# Designing a minibinder for a DUF473 protein

A lone tyrosine sits on a strand of the target, in a site that mixes greasy side chains with charged ones. The target is a DUF473 domain-containing protein from the TACK group of archaea, possibly just one domain of it. Every structure and binding effect described here is computed, not measured.

Target sequence: MRMEEYKIAVVISSGRAVISLLRYLSPLTSERIAMSLPLEGIVVNAGNAIYISLDIEGTLEGVTNQLKAGEVGMNVERKMMIIALRNIKLDFRATRLGIVREGLEVISAAKTGEKARIERI

Starting binder, 82 residues: MRLRLLNSKGGRRVLAALFRFRDERGRRVYLHILAKREGDRVRATFNLFIFENGELVEIKSLRVTISPEEFARIVRELRARE

Folding the sequences together gives this model.
Amino acid sequence: MRMEEYKIAVVISSGRAVISLLRYLSPLTSERIAMSLPLEGIVVNAGNAIYISLDIEGTLEGVTNQLKAGEVGMNVERKMMIIALRNIKLDFRATRLGIVREGLEVISAAKTGEKARIERI
Amino acid sequence: MRLRLLNSKGGRRVLAALFRFRDERGRRVYLHILAKREGDRVRATFNLFIFENGELVEIKSLRVTISPEEFARIVRELRARE
Repeated sequence: MRMEEYKIAVVISSGRAVISLLRYLSPLTSERIAMSLPLEGIVVNAGNAIYISLDIEGTLEGVTNQLKAGEVGMNVERKMMIIALRNIKLDFRATRLGIVREGLEVISAAKTGEKARIERI
Repeated sequence: MRLRLLNSKGGRRVLAALFRFRDERGRRVYLHILAKREGDRVRATFNLFIFENGELVEIKSLRVTISPEEFARIVRELRARE
């Protein structure tokens, strides 16, 4: 197997979170994200999840309508990365991307409207 | 309200904006805009996040391709209403 995962950082004013994009969940989307970094996005903190705009043409794969705390998904049509802070049910189909390895507490404090920088590690 | 130019590979071609409103029912609403200029058109994604009692209850989305002039007018109108 080539790469099993890509490690990325989501950097906000208060620190950073580390996310593993897992190829077995989303081989096309995780690779496209990794190859397009660095990117910047705008945060919406919904309380149960962090949404970050993501200017990437993703693919609907590894489909789910729910995420467990610490799991990361993408709303492909709306171009939003989703970081679950709690177990959530989604009103849409999402591509599973991976999991937060570090800094879930940090990203949970992100403020709506602030810029997030997304980088490959 | 914040208007931000976001870097993408190859230069500054992406505009992101976040506007904050209350709707007719008094609910907190965030309008997220991600827009990219492609030639003489702007491709824009509008995501409306609707909150009730501090909880996200709905996301409405609109994706459009419009002229840069129309896009600029929409943004000016949104800024005037915020």

Five binder strands meet the target, whose tyrosine is Y51. All changes are in the binder, and each design is built from and compared with the current lead, initially the starting binder.

## Design 1: R to W at position 43, L to M at position 56

Do these changes leave binding intact?

Prediction: No, they impair it severely. On binder strand 4, R43 only grazes target E57, while L56 on strand 5 rests against target A46 and Y51. The variant has no reliable modelled placement, so neither change can be singled out. Both are dropped.

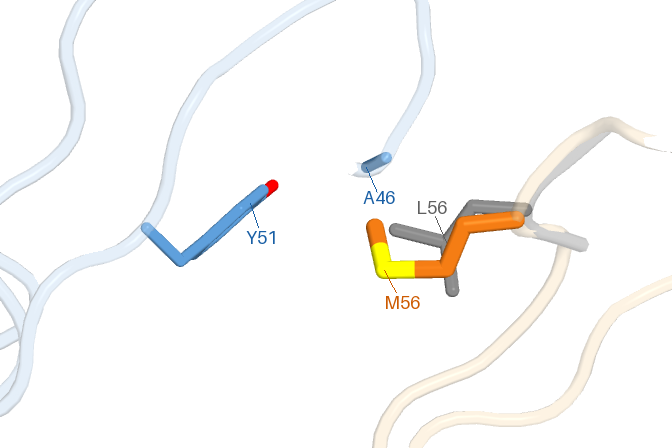
L to M at position 56 beside target A46 and Y51, with the old side chain gray, the new one orange and target residues blue. In every panel, a dashed line is a polar contact in that particular model; a bond that most other predictions lack is treated as absent in the text.

## Design 2: K to P at position 9, T to I at position 45

Does this variant lose affinity for the target?

Prediction: No, it gains affinity. On strand 1, K9 hardly reaches target M35, whereas proline settles against target S36 and L39. On strand 4, position 45 shifts from target R78 to K79. Both new side chains are nonpolar and may suit leucine and the hydrocarbon stem of lysine, though their contributions cannot be separated. This becomes the current lead.

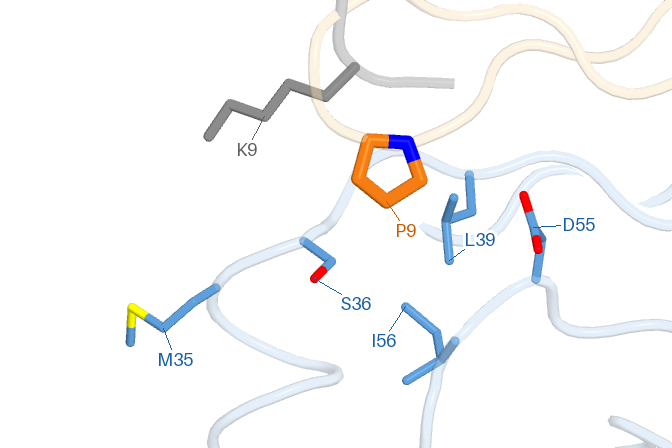
K to P at position 9, with target M35, S36 and L39.

## Design 3: N to R at position 47, F to W at position 51

Are these changes deleterious to binding?

Prediction: Yes, strongly so. On strand 4, binder N47 hydrogen-bonds to the backbone of target R78, and binder F51 touches target A46. The larger replacements leave no dependable model of the complex. Crowding, or placing one arginine beside another, could be responsible. Neither is kept.

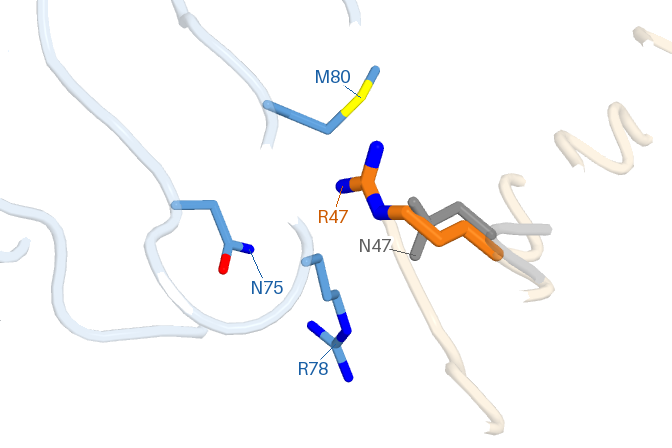
N to R at position 47, with target N75, R78 and M80.

## Design 4: L to V at position 6

Does this change strengthen or weaken the complex?

Prediction: It does neither. On strand 1, L6 lies against target E40, G41 and K115, and the shorter valine retains only E40. Binder N7 gains a backbone-to-backbone hydrogen bond with target E40, perhaps compensating. The current lead stands.

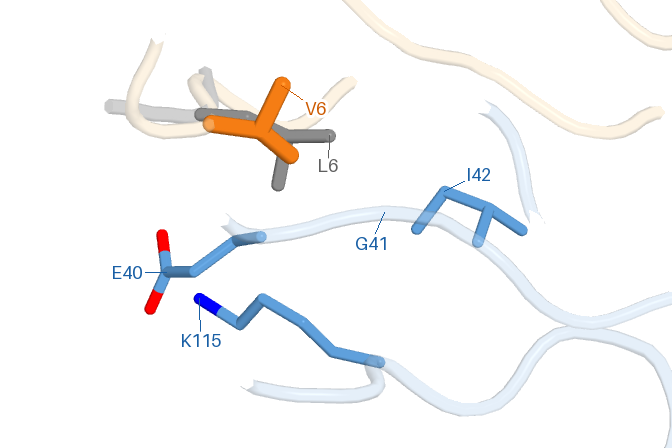
L to V at position 6, with target E40, G41 and K115.

## Design 5: F to L at position 51

Would this variant bind any differently from the current lead?

Prediction: Yes, more strongly. The binder's ring leans on target A46, while leucine just brushes target N45 and A46. Binder E55 now reaches target G47, and H32 reaches target M80. A smaller side chain may let its neighbours seat better. This becomes the current lead.

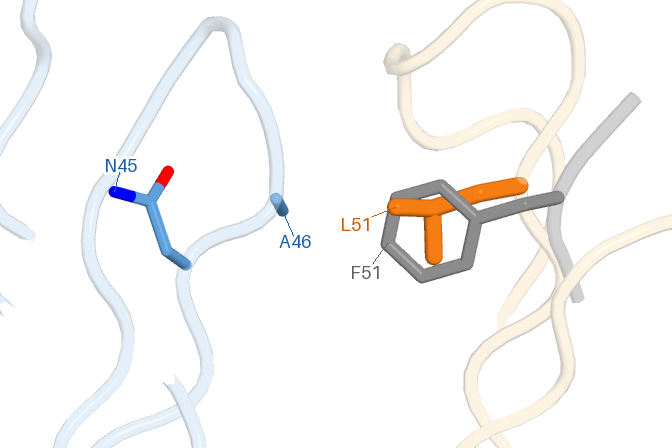
F to L at position 51, with target N45 and A46.

## Design 6: S to T at position 61

Is this change bad news for binding?

Prediction: No, it is neutral. Both side chains carry a hydroxyl, and either residue on strand 5 touches and hydrogen-bonds to target R78. The extra methyl seems to add little, and serine stays.

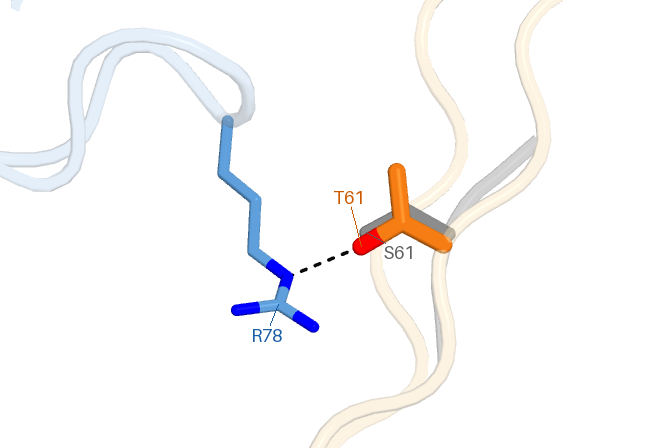
S to T at position 61, with target R78.

## Design 7: L to I at position 56

Does this change leave binding intact?

Prediction: No, it impairs binding greatly. Isoleucine still contacts target A46 and Y51, but the backbone-to-backbone hydrogen bond with A46 disappears. Branching next to the backbone may disturb that pairing. Leucine stays.

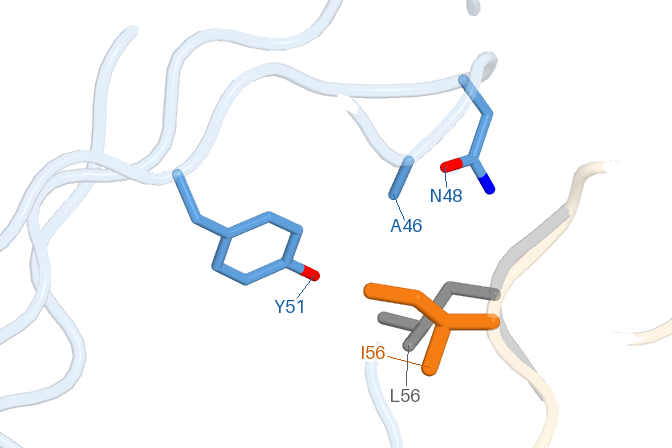
L to I at position 56, with target A46, N48 and Y51.

## Design 8: L to E at position 18, L to A at position 56, R to Y at position 63

Does this variant lose affinity for the target?

Prediction: No, affinity is preserved. On strand 2, position 18 trades packing against target I42 and T112 for a hydrogen bond to the backbone of target G113. Binder A56 loses target Y51 but keeps the backbone bond to target A46, consistent with that bond mattering. On strand 5, Y63 retains arginine's bond to the backbone of target E77 and adds packing there. Gains may mask losses, and none of the changes is kept.

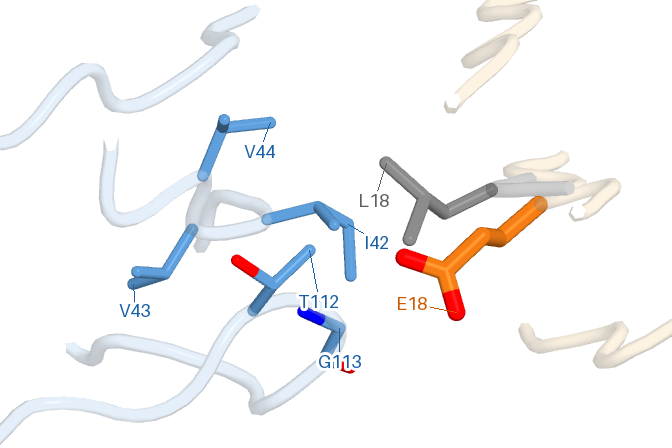
L to E at position 18, with target I42, T112 and G113.

## Design 9: L to A at position 6, Y to N at position 30

Are these changes deleterious to binding?

Prediction: Yes, severely. Binder L6 covers target E40 and G41, and Y30 on strand 3 covers target V44 and T112. Their smaller replacements make only glancing contact. Lost packing is a likely cause, though the share of each is unknown. Both are dropped.

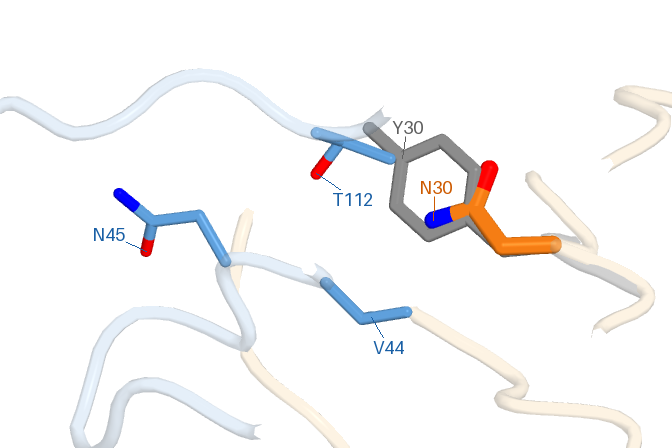
Y to N at position 30, with target V44, N45 and T112.

## Design 10: R to Q at position 20

Does this change strengthen or weaken the complex?

Prediction: It does neither. On strand 2, R20 hydrogen-bonds to the backbone of target T112, while the shorter glutamine finds no lasting partner. That bond appears dispensable, but the current lead stands.

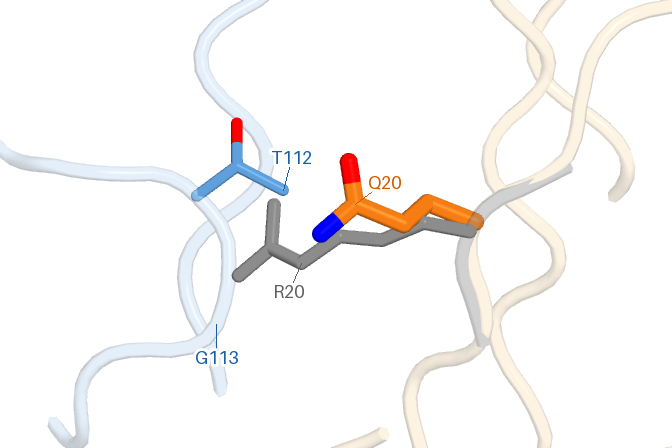
R to Q at position 20, with target T112 and G113.

## Design 11: R to N at position 13, E to R at position 55, R to D at position 63

Would this variant bind any differently from the current lead?

Prediction: Yes, far more weakly. Position 13 has no persistent target contact either way. On strand 5, E55 touches target G47, hydrogen-bonds to the backbone of target N48 and forms a salt bridge with target R86. Arginine exchanges all this for a bridge to target D91. Binder D63 loses the bond to target E77. Either charge reversal could be costly, and all three changes are dropped.

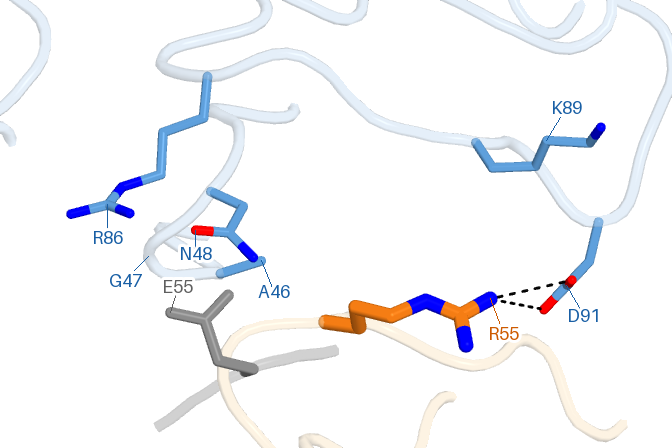
E to R at position 55, with target G47, N48, R86 and D91.

## Design 12: H to T at position 32

Is this change bad news for binding?

Prediction: No, binding improves. On strand 3, H32 hydrogen-bonds to target S53 and touches target M80, while threonine only skims target V44 and S53. Binder L6 and N7 gain contacts with target K115 and E40, respectively. Removing the ring may allow a better fit along strand 1. This becomes the current lead.

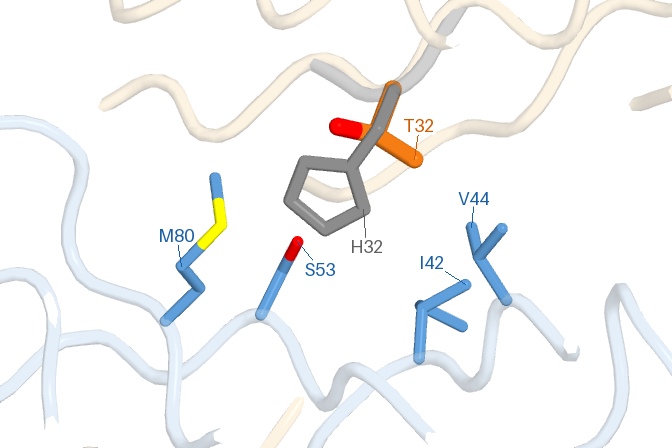
H to T at position 32, with target V44, S53 and M80.

## Design 13: L to Y at position 34, E to K at position 55

Do these changes leave binding intact?

Prediction: No, they impair it sharply. On strand 3, tyrosine keeps leucine's contacts with target S53 and L54 and adds packing and a hydrogen bond at target D55. Binder K55 loses the salt bridge to target R86. Charge reversal is again a suspect, but so is the bulkier ring. Neither is kept.

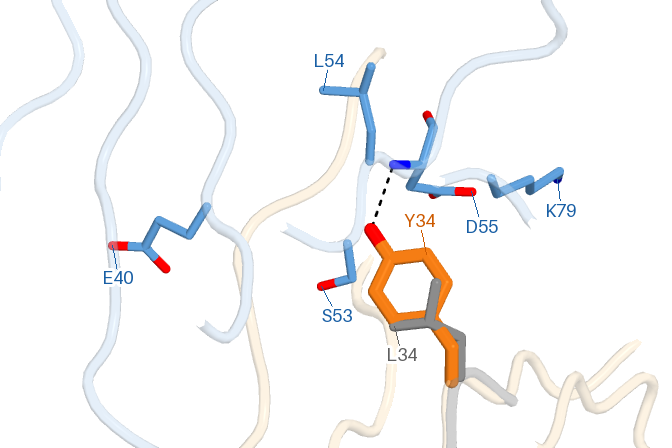
L to Y at position 34, with target S53, L54 and D55.

## Design 14: E to D at position 58

Does this variant lose affinity for the target?

Prediction: No, affinity holds. On strand 5, E58 has no stable target contact. Aspartate comes near the similarly charged target D91, apparently at little cost. Glutamate stays.

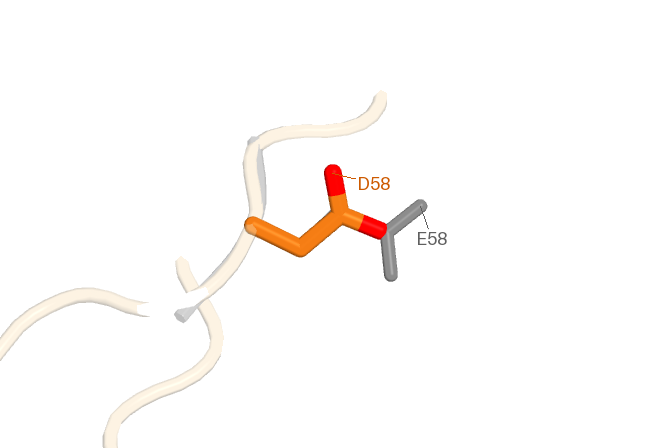
Close-up of E to D at position 58.

## Design 15: S to G at position 8, A to G at position 17, F to L at position 21

Are these changes deleterious to binding?

Prediction: No, they are advantageous. Glycine on strand 1 gives up serine's hydrogen bond to target D55, and neighbouring binder P9 moves from target S36 to D55. On strand 2, G17 faintly touches target I42, and position 21 remains without a steady partner. The contacts do not clearly explain the gain. This becomes the current lead, with all three changes.

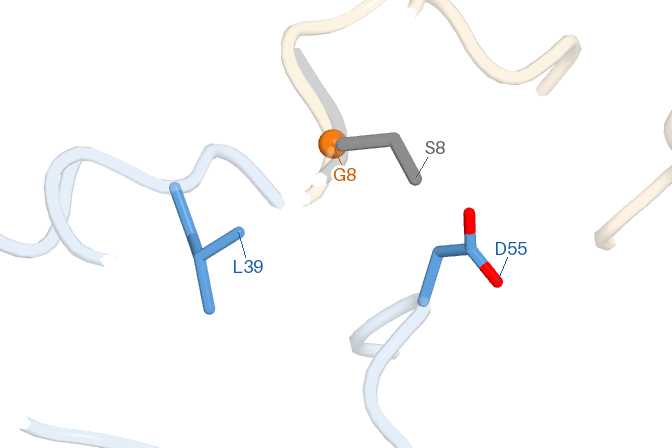
S to G at position 8, with target L39 and D55.

## Design 16: I to D at position 45, F to W at position 49, L to F at position 56

Do these changes strengthen or weaken the complex?

Prediction: They weaken it greatly. Binder D45 forms a salt bridge with target K79 but sits near negative target D55. On strand 4, W49 keeps phenylalanine's contacts with target V44, Y51 and M80. Binder F56 adds target V44 but loses the backbone bond to target A46, as isoleucine does. Two larger rings may crowd this patch, although no single cause is isolated. All are dropped.

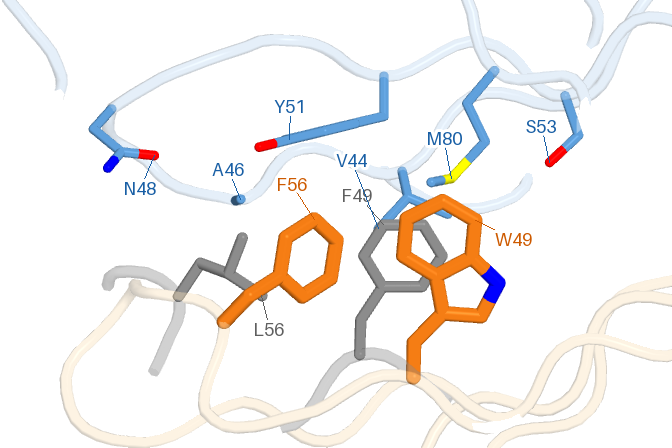
F to W at position 49 and L to F at position 56, with target V44, A46, Y51 and M80.

## Design 17: G to E at position 8, Y to K at position 30, F to W at position 49

Would this variant bind any differently from the current lead?

Prediction: Yes, much more weakly. Where glycine makes only light contact, binder E8 brings negative charge near target D55, and P9 loses its contact there. Binder K30 still touches target T112, and W49 retains phenylalanine's partners. Repulsion is plausible, but either other change may contribute. None is kept.

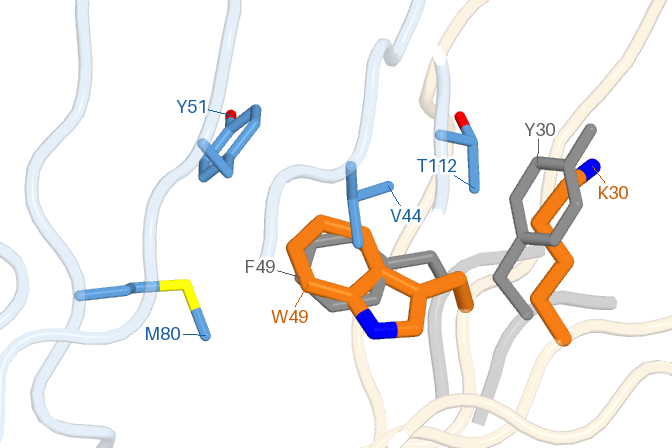
F to W at position 49 and Y to K at position 30, with target V44, Y51, M80 and T112.

## Design 18: L to F at position 34, I to A at position 59

Are these changes bad news for binding?

Prediction: Yes, binding suffers. Binder F34 keeps target L54 and adds I42, S53 and D55, but loses K79. On strand 5, I59 lies against target Y51, R78 and M80 and hydrogen-bonds to R78 through its backbone, whereas alanine scarcely reaches R78. The lost packing may outweigh the ring's new contacts, or the ring may itself fit poorly. Both are dropped.

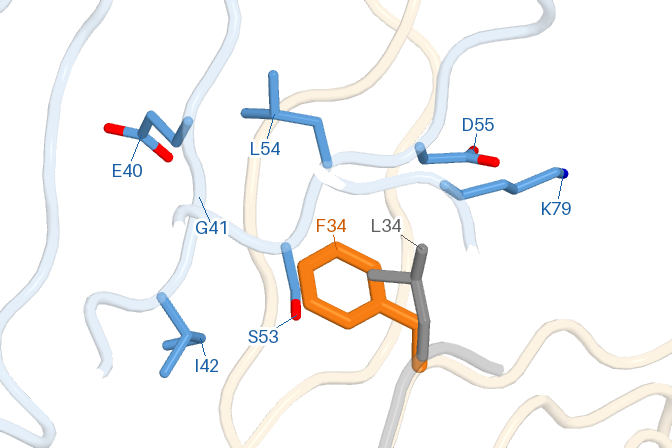
L to F at position 34, with target I42, S53, L54, D55 and K79.

## Design 19: N to D at position 7

Does this change leave binding intact?

Prediction: Yes, essentially untouched. Aspartate keeps strand 1's backbone hydrogen bonds to target E40. Its new salt bridge with target R117 may be offset by repulsion from E40. Asparagine stays.

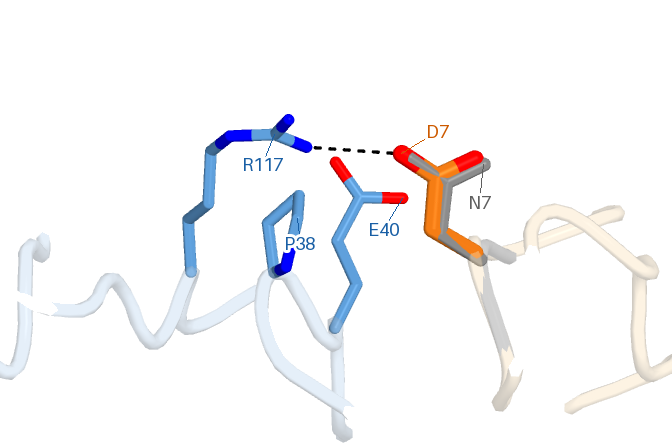
N to D at position 7, with target E40 and R117.

## The resulting binder

Design 15 is best overall, with a confidently modelled interface and far better predicted binding than the start. It carries G8, P9, G17, L21, T32, I45 and L51.

Final binder: MRLRLLNGPGGRRVLAGLFRLRDERGRRVYLTILAKREGDRVRAIFNLFILENGELVEIKSLRVTISPEEFARIVRELRARE

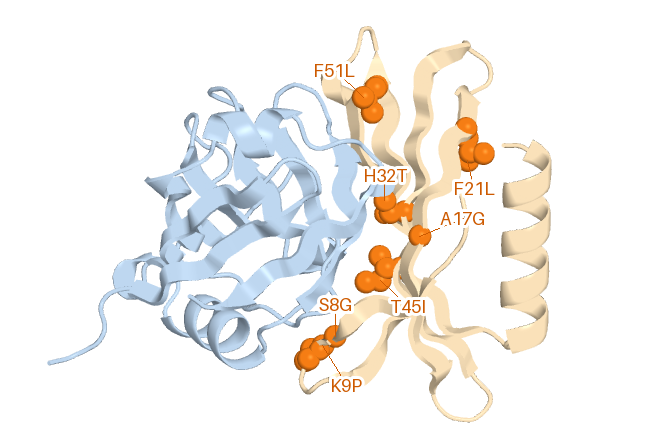
The final complex, with the target pale blue, the binder pale orange and side chains that differ from the start as orange spheres.

## What this target wants

The predictions favor nonpolar cover for target V44, A46, Y51 and M80, supplied by binder F49, L56 and I59. Position 56 also appears to need its backbone bond to target A46, which survives with leucine or alanine. Avoid isoleucine there.

Around this patch, the favored binder has leucine or valine at 6, backbone pairing from 7 to target E40, and tyrosine at 30 against target T112. N47 and a small hydroxyl side chain at 61 engage target R78, and E55 pairs with target R86. Smaller side chains are favored at 32 and 51, threonine and leucine respectively, even though they touch the target less. Proline at 9 and isoleucine at 45 are favored as a pair.

The predictions also caution against positive charge at 55, negative charge at 8 or 45 near target D55, aromatics at 34 and tryptophan at 49. Each appears only alongside other changes, so those warnings are tentative.